User: The target is a DUF4252 domain-containing protein from Flavobacterium.

Target sequence: MKKLMVTLCLAFVAFTTQAQSFDKLEKSENVTKVMVNKSMFSFIGKMAHKEKMTAEDQKIMDFIGKITKFKMYTTTDSSLRSEMKSIAGKYRKSKEFEELLRVNDGGKEVEFLMKSGKNDEISELIMYVEGDGEQESVIFQLSLS

Starting binder: MRERFRRRRKRLKRILKQVAFTLEVIADVFPLLDDDDDGDDAEEIKRVLQKMVRIFERILRKQ

Computed backbone of the complex, before any changes:
């Protein structure tokens, strides 16, 4: 049973891995990992059929309904914080990504990067929050259709 | 010129609001999906997500 579970996880990761920059974070035990798939976001977006929804709420639910994947990694380990910083740097230097903002929030660097798809729509969002000492570093990715 | 600046700022605010709300929804729903002894991980994940929401809210207030 354990070998079957491990085998399925490895095959799934190997088959579905598109951004190799996250591979070290995926394999580490010192990283807290979250993945939320398209099915959950589609369900949330369908809740837009609630009886009382403003036009603003509808736009937010439409946005959520377009999300195909959410991945988040967080760690306090200094080596993995450096890895996250390196990954964020690669996205920042990519010609495909636009820097929406880069601010210092309470001594922490916060970067928010966006890749546009067809029709000037958002296809990917990357957020990086720098940690130090005992504060977590966080990197997350939203993929949209 | 000032209109272009205002339009870009408005787009940024919209994107930040949409993402913050998304993170909030994930934080509220994720612990409900965790059905056993991994509740400690779910609570840590919720705490980090809520921290990210607070960062977004602070940025939005400055805009």
């Amino acid at each position: 049973m354990k070998k079957l579970m491990v085998t399925l996880c490895l095959a799934f990761v190997a088959f579905t891995t598109q951004a190799q920059s996250f591979d070290k974070l995926e394999k580490s035990e010192n990283v807290t990992k979250v993945m939320v798939n398209k099915s959950m976001f589609s369900f949330i977006g369908k809740m837009a059929h609630k009886e009382k929804m403003t036009a603003e709420d509808q736009k937010i639910m439409d946005f959520i309904g377009k999300i195909t994947k959410f991945k988040m990694y967080t760690t306090t380990d200094s080596s993995l914080r450096s890895e996250m910083k390196s990954i964020a740097g690669k996205y920042r230097k990519s010609k495909e990504f636009e820097e929406l903002l880069r601010v210092n929030d309470g001594g922490k660097e916060v970067e928010f990067l966006m890749k546009s798809g067809k029709n000037d729509e958002i296809s990917e969002l990357i957020m990086y929050v720098e940690g130090d000492g005992e504060q977590e570093s966080v990197i997350f990715q939203l993929s949209l259709s | 010129m000032r209109e272009r600046f205002r339009r870009r700022r408005k787009r940024l605010k919209r994107i930040l609001k949409q993402v913050a709300f998304t993170l909030e929804v994930i934080a509220d729903v994720f612990p409900l999906l965790d059905d056993d002894d991994d509740g400690d991980d779910a609570e840590e994940i919720k705490r980090v997500l809520q921290k990210m929401v607070r960062i977004f809210e602070r940025i939005l207030r400055k805009q």

All structures and binding effects discussed here are computed, and none is measured.

The first trial pairs Q18W with I26V. Binder Q18 rests against target F63, and binder I26 against target F41 and F70. What happens?

Expert: Predicted affinity decreases, and the variant has no reliable pose. Tryptophan may crowd F63, or the shorter valine may leave a gap beside the aromatic rings.

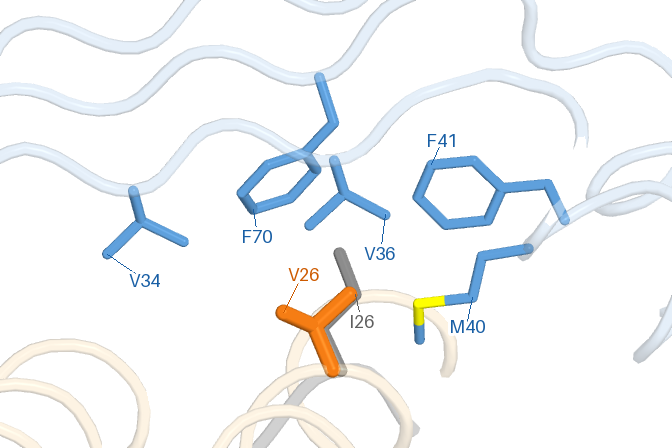
I26V near target V36, F41 and F70, with the old side chain gray, the new one orange and target residues blue. The close-ups each come from a single predicted structure, whose polar contacts are dashed; the description keeps to bonds found in a majority of the models.

User: What about L23I and M52K? Binder L23 touches target F70 and F140, while M52 touches target V129 and V138.

Expert: This is expected to be a weaker binder, and its placement is uncertain. Burying lysine's charge against valines is probably costly, though isoleucine's different branching could contribute.

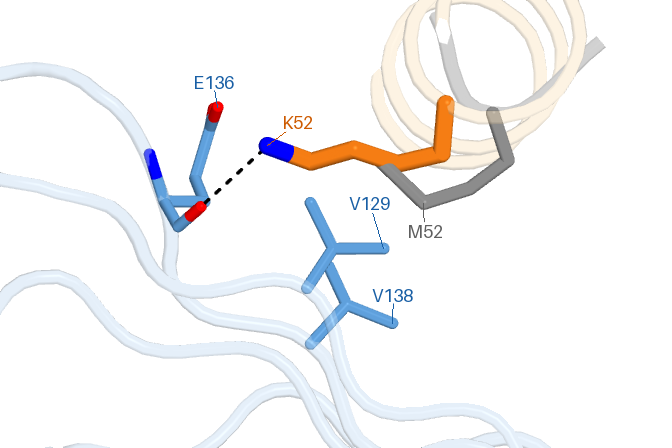
M52K beside target V129, E136 and V138.

User: How does D36E fare, in a binder loop with no lasting target contact?

Expert: It is predicted to be harmless, but isn't kept. Glutamate preserves the charge and likewise stays clear of the target.

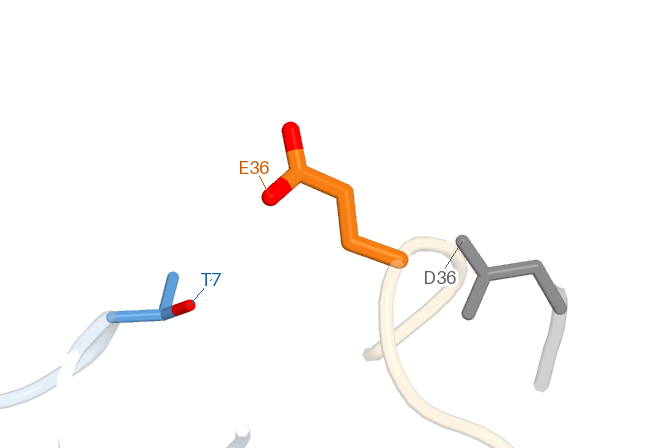
D36E near target T7, with the old binder overlaid on the new pose.

User: Consider L23K, L49F, I55P and F56K. The original residues meet target F70 and F140, M72, V110 and V129, and F112, M127 and F140, respectively.

Expert: Computed binding goes down sharply, with no dependable pose. The lysines bring charge to a hydrophobic surface and proline tends to break helices, so several causes are plausible.

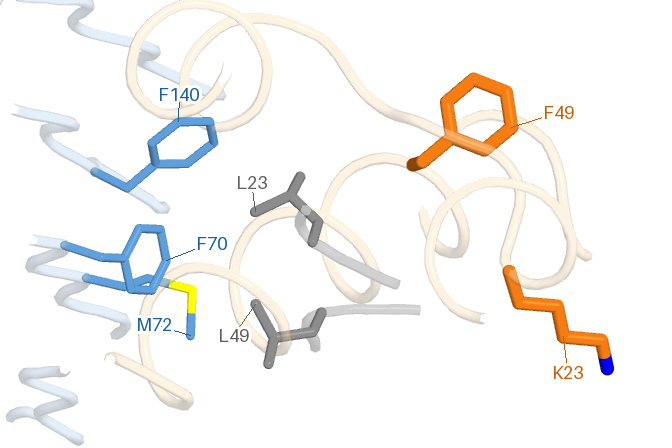
L49F and L23K near target F70, M72 and F140, with the variant overlaid on the earlier pose.

User: And E44Q with V48A? Binder E44 hydrogen-bonds to target T32, and V48 sits against target M72 and T74.

Expert: The predicted effect is negative. Both replacements only graze the target, and binder R47 and K51 lose their salt bridges to target E136. Alanine probably leaves too little bulk to hold this region snugly, although Q44 may share the blame.

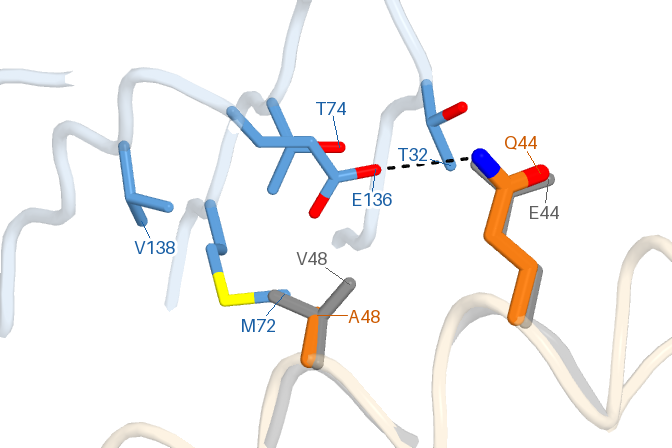
V48A and E44Q among target T32, M72, T74 and E136.

User: What do I45W and V48Q do? Binder I45 contacts target T32 and V34, while V48 contacts target M72 and T74.

Expert: The pair is predicted to be harmful, leaving the binding mode unclear. Tryptophan may be too bulky against the target's strands, and glutamine too polar for valine's place.

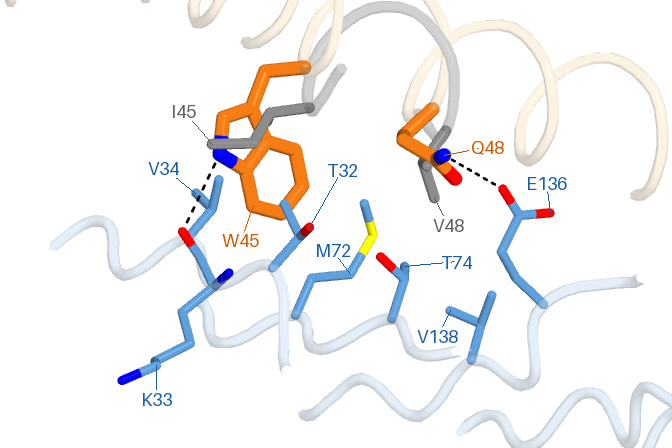
I45W and V48Q near target T32, V34, M72 and T74.

User: Take D38G, K51D, K62M and Q63L. Of these binder residues, only K51 engages the target, with a hydrogen bond to Q135, a salt bridge to E136 and a like charge nearby in K108.

Expert: Predicted affinity is about the same, so the starting design remains the current lead. None of the replacements holds a target contact, suggesting that K51's interactions bring little net benefit.

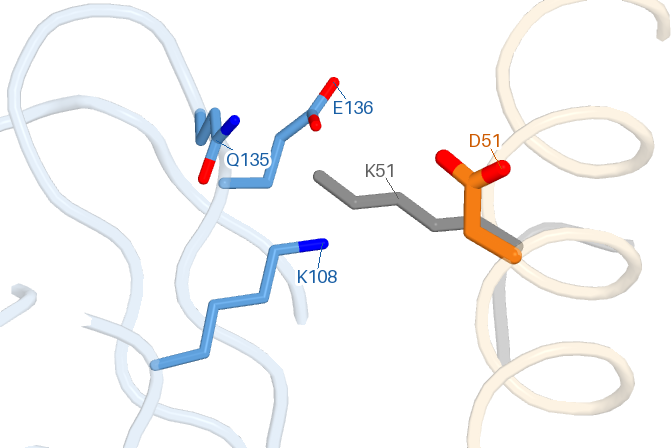
K51D near target K108, Q135 and E136.

User: What about K51N alone, changing that same lysine near target K108, Q135 and E136?

Expert: Predicted affinity increases, and this becomes the current lead. N51 makes no persistent contact, so the gain may come from relieving repulsion with K108. Aspartate would relieve it too, but could repel E136 instead, and its companion mutations blur that comparison.

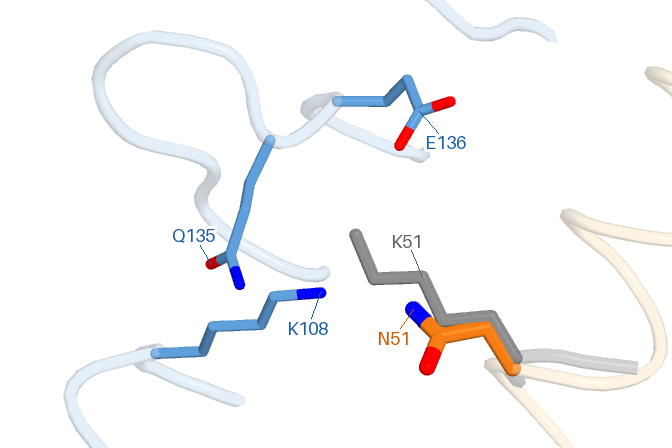
K51N near target K108, Q135 and E136.

User: How about V29F and E44H? In the current lead, binder V29 has no stable contact, and E44 lies near the similarly charged target E136.

Expert: Computed binding goes up, and both mutations carry forward. F29 reaches target M40, F43 and I44, while binder H44 lies against E136 and hydrogen-bonds to it. Added hydrophobic burial, relief of repulsion or both could explain the gain.

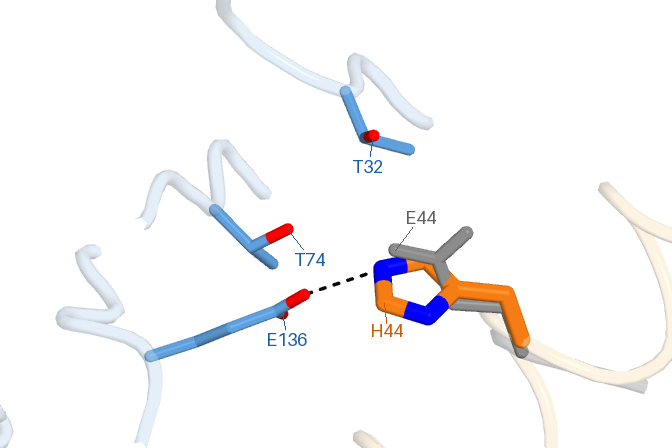
E44H beside target T32, T74 and E136.

User: This trial combines I15P, F30W, F56Y and I59H. Binder I15 nestles among target L100, F112, I122 and L125. The other three touch target V34, M127, and L101 and V103, respectively. What is the result?

Expert: The variant is expected to be a much weaker binder, with no trustworthy pose. Proline probably disrupts the first helix, while the other mutations add bulk or polarity at hydrophobic contacts.

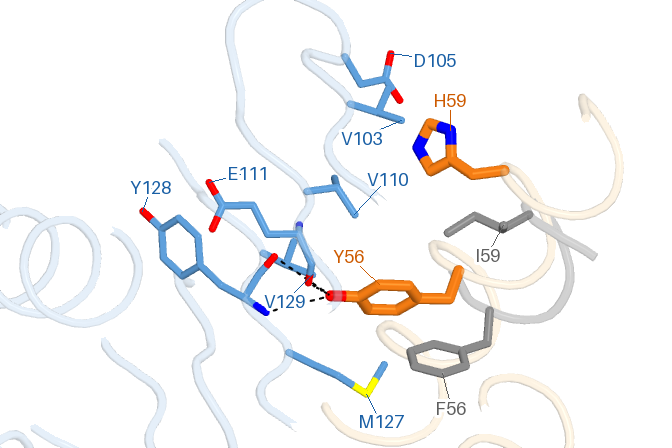
F56Y and I59H near target V103, D105, V110 and M127.

User: And I15L alone, in that pocket of target L100, F112, I122 and L125?

Expert: Computed binding is essentially unchanged, so isoleucine stays. Leucine trades L100 for target F63, which binder V19 now also touches. Meanwhile, binder R11 loses target M114, and binder R14 approaches the like-charged target K59. These shifts may cancel out.

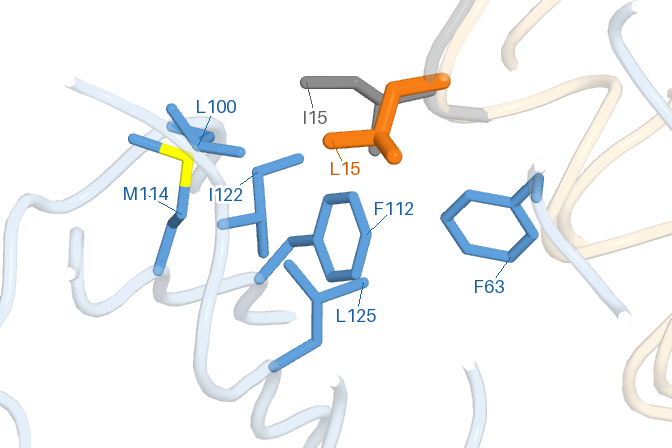
I15L among target F63, L100, F112, I122 and L125.

User: What follows from F21M and R58F? Binder F21 covers target I60, M61 and I64, and R58 forms a salt bridge with target D105.

Expert: The predicted effect is strongly negative. M21 retains only I60, and F58 just brushes D105. Binder L16 and I59 also lose target L101 and V103, respectively. The missing salt bridge, the reduced packing or both may be responsible.

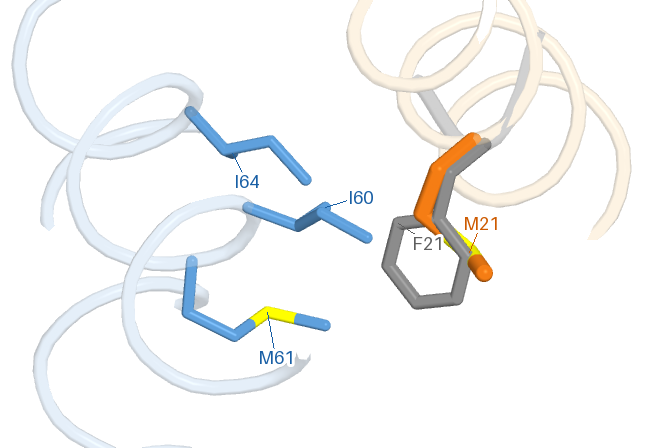
F21M beside target I60, M61 and I64.

User: Consider F21G, V25L, I26L and F56I. The original residues contact target I60, M61 and I64 at position 21, I44 at 25, F41 and F70 at 26, and M127 at 56. How does it fare?

Expert: The combination is predicted to be helpful and becomes the current lead. G21 hardly reaches I60, but L25 now meets target A48 and M61, L26 adds target V36, and I56 adds target F112. Binder T22 moves from target I67 to I64, H44 gains target T32, and I15 loses F112.

The leucines may compensate for the missing ring, though no mutation can be credited alone. Since F21 can go in this setting, R58F looks more suspect in the previous trial.

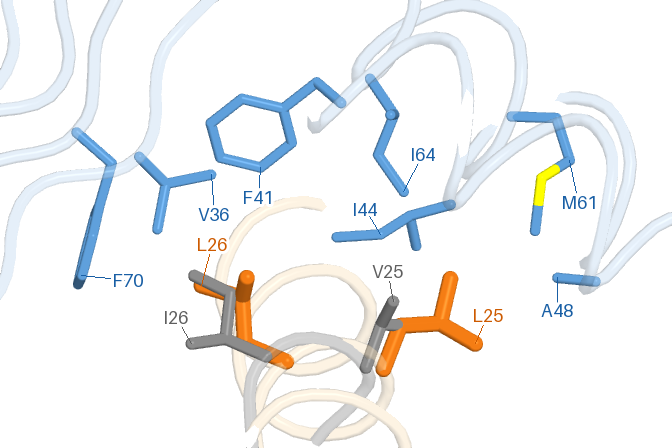
I26L and V25L among target V36, F41, A48, M61 and F70.

User: What about L12M, L25Y, L33V and I59K? These binder positions currently touch target L100 and L101, A48 and M61, M40, and L101 and V103, respectively.

Expert: Predicted affinity decreases. Y25 adds target I60 and I64, but M12 loses L101 and V33 loses M40. Binder V19 gains target F63, while I45 and I56 lose target T32 and F112, respectively. K59 keeps its neighbors, placing a charge by hydrophobic side chains, which may add to the cost of the lost packing.

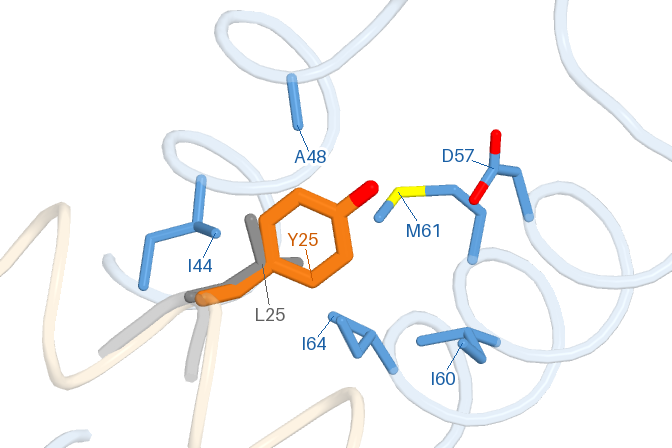
L25Y near target A48, I60, M61 and I64.

User: And L33M alone, where the binder's leucine leans on target M40?

Expert: The predicted effect is neutral, and the current lead stands. M33 doesn't maintain the contact, which suggests it contributes little.

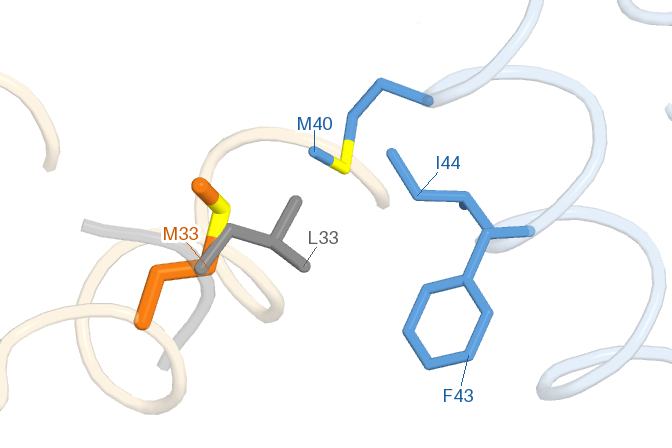
L33M near target M40, F43 and I44.

User: What does M1D do at the binder's N-terminus, which has no regular target contact?

Expert: Computed binding holds roughly level, and the mutation isn't kept. Aspartate makes no contact either, so the added charge probably goes unnoticed.

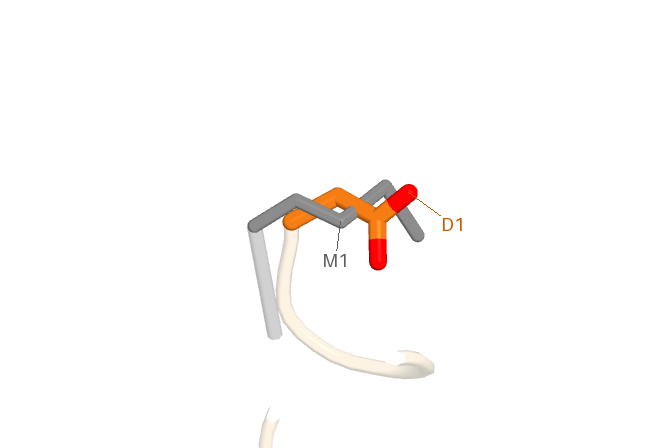
M1D, with no target residue close enough to draw.

User: Which design comes out best, and what does this target want?

Expert: The best carries F21G, V25L, I26L, V29F, E44H, K51N and F56I. It is expected to be a much stronger binder than the start, and its interface is confidently predicted.

Final binder: MRERFRRRRKRLKRILKQVAGTLELLADFFPLLDDDDDGDDAEHIKRVLQNMVRIIERILRKQ

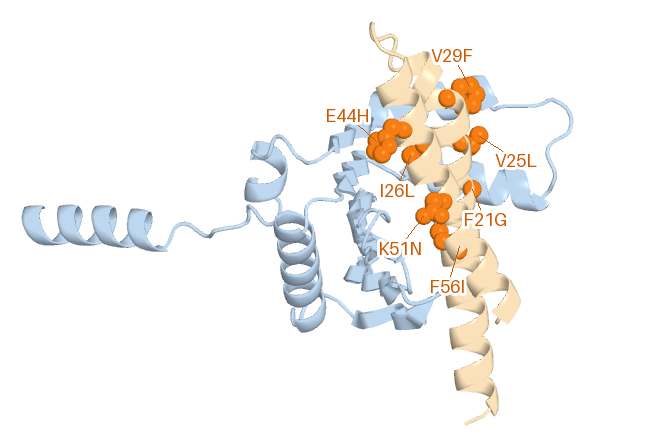
The final complex, with the target pale blue, the binder pale orange and side chains that differ from the start as orange spheres.

The predictions favor two intact helices presenting a broad hydrophobic face. On the binder's first helix, aliphatic L12, I15, V19 and L23 cover target L100, I122, F112, F140 and F70, with leucine also tolerated at 15. Binder L25, L26 and aromatic F29 reach target F41, I44, M47, A48 and M61.

On the second helix, they favor medium-sized nonpolar side chains: binder I45, V48, L49, M52, I55, I56 and I59 lie along target strands bearing V34, M72, V138, V129, M127 and V103. At the edges, they favor histidine at binder 44 beside target E136, neutral asparagine at 51, and arginine at 58 paired with target D105. Binder positions 1, 33 and 36 tolerate the substitutions tried.

Although the evidence comes from combined mutations, the predictions argue against proline within the helices, charged or polar groups on the hydrophobic face, tryptophan at 18, 30 or 45, and shrinking the side chain at 26 or 48.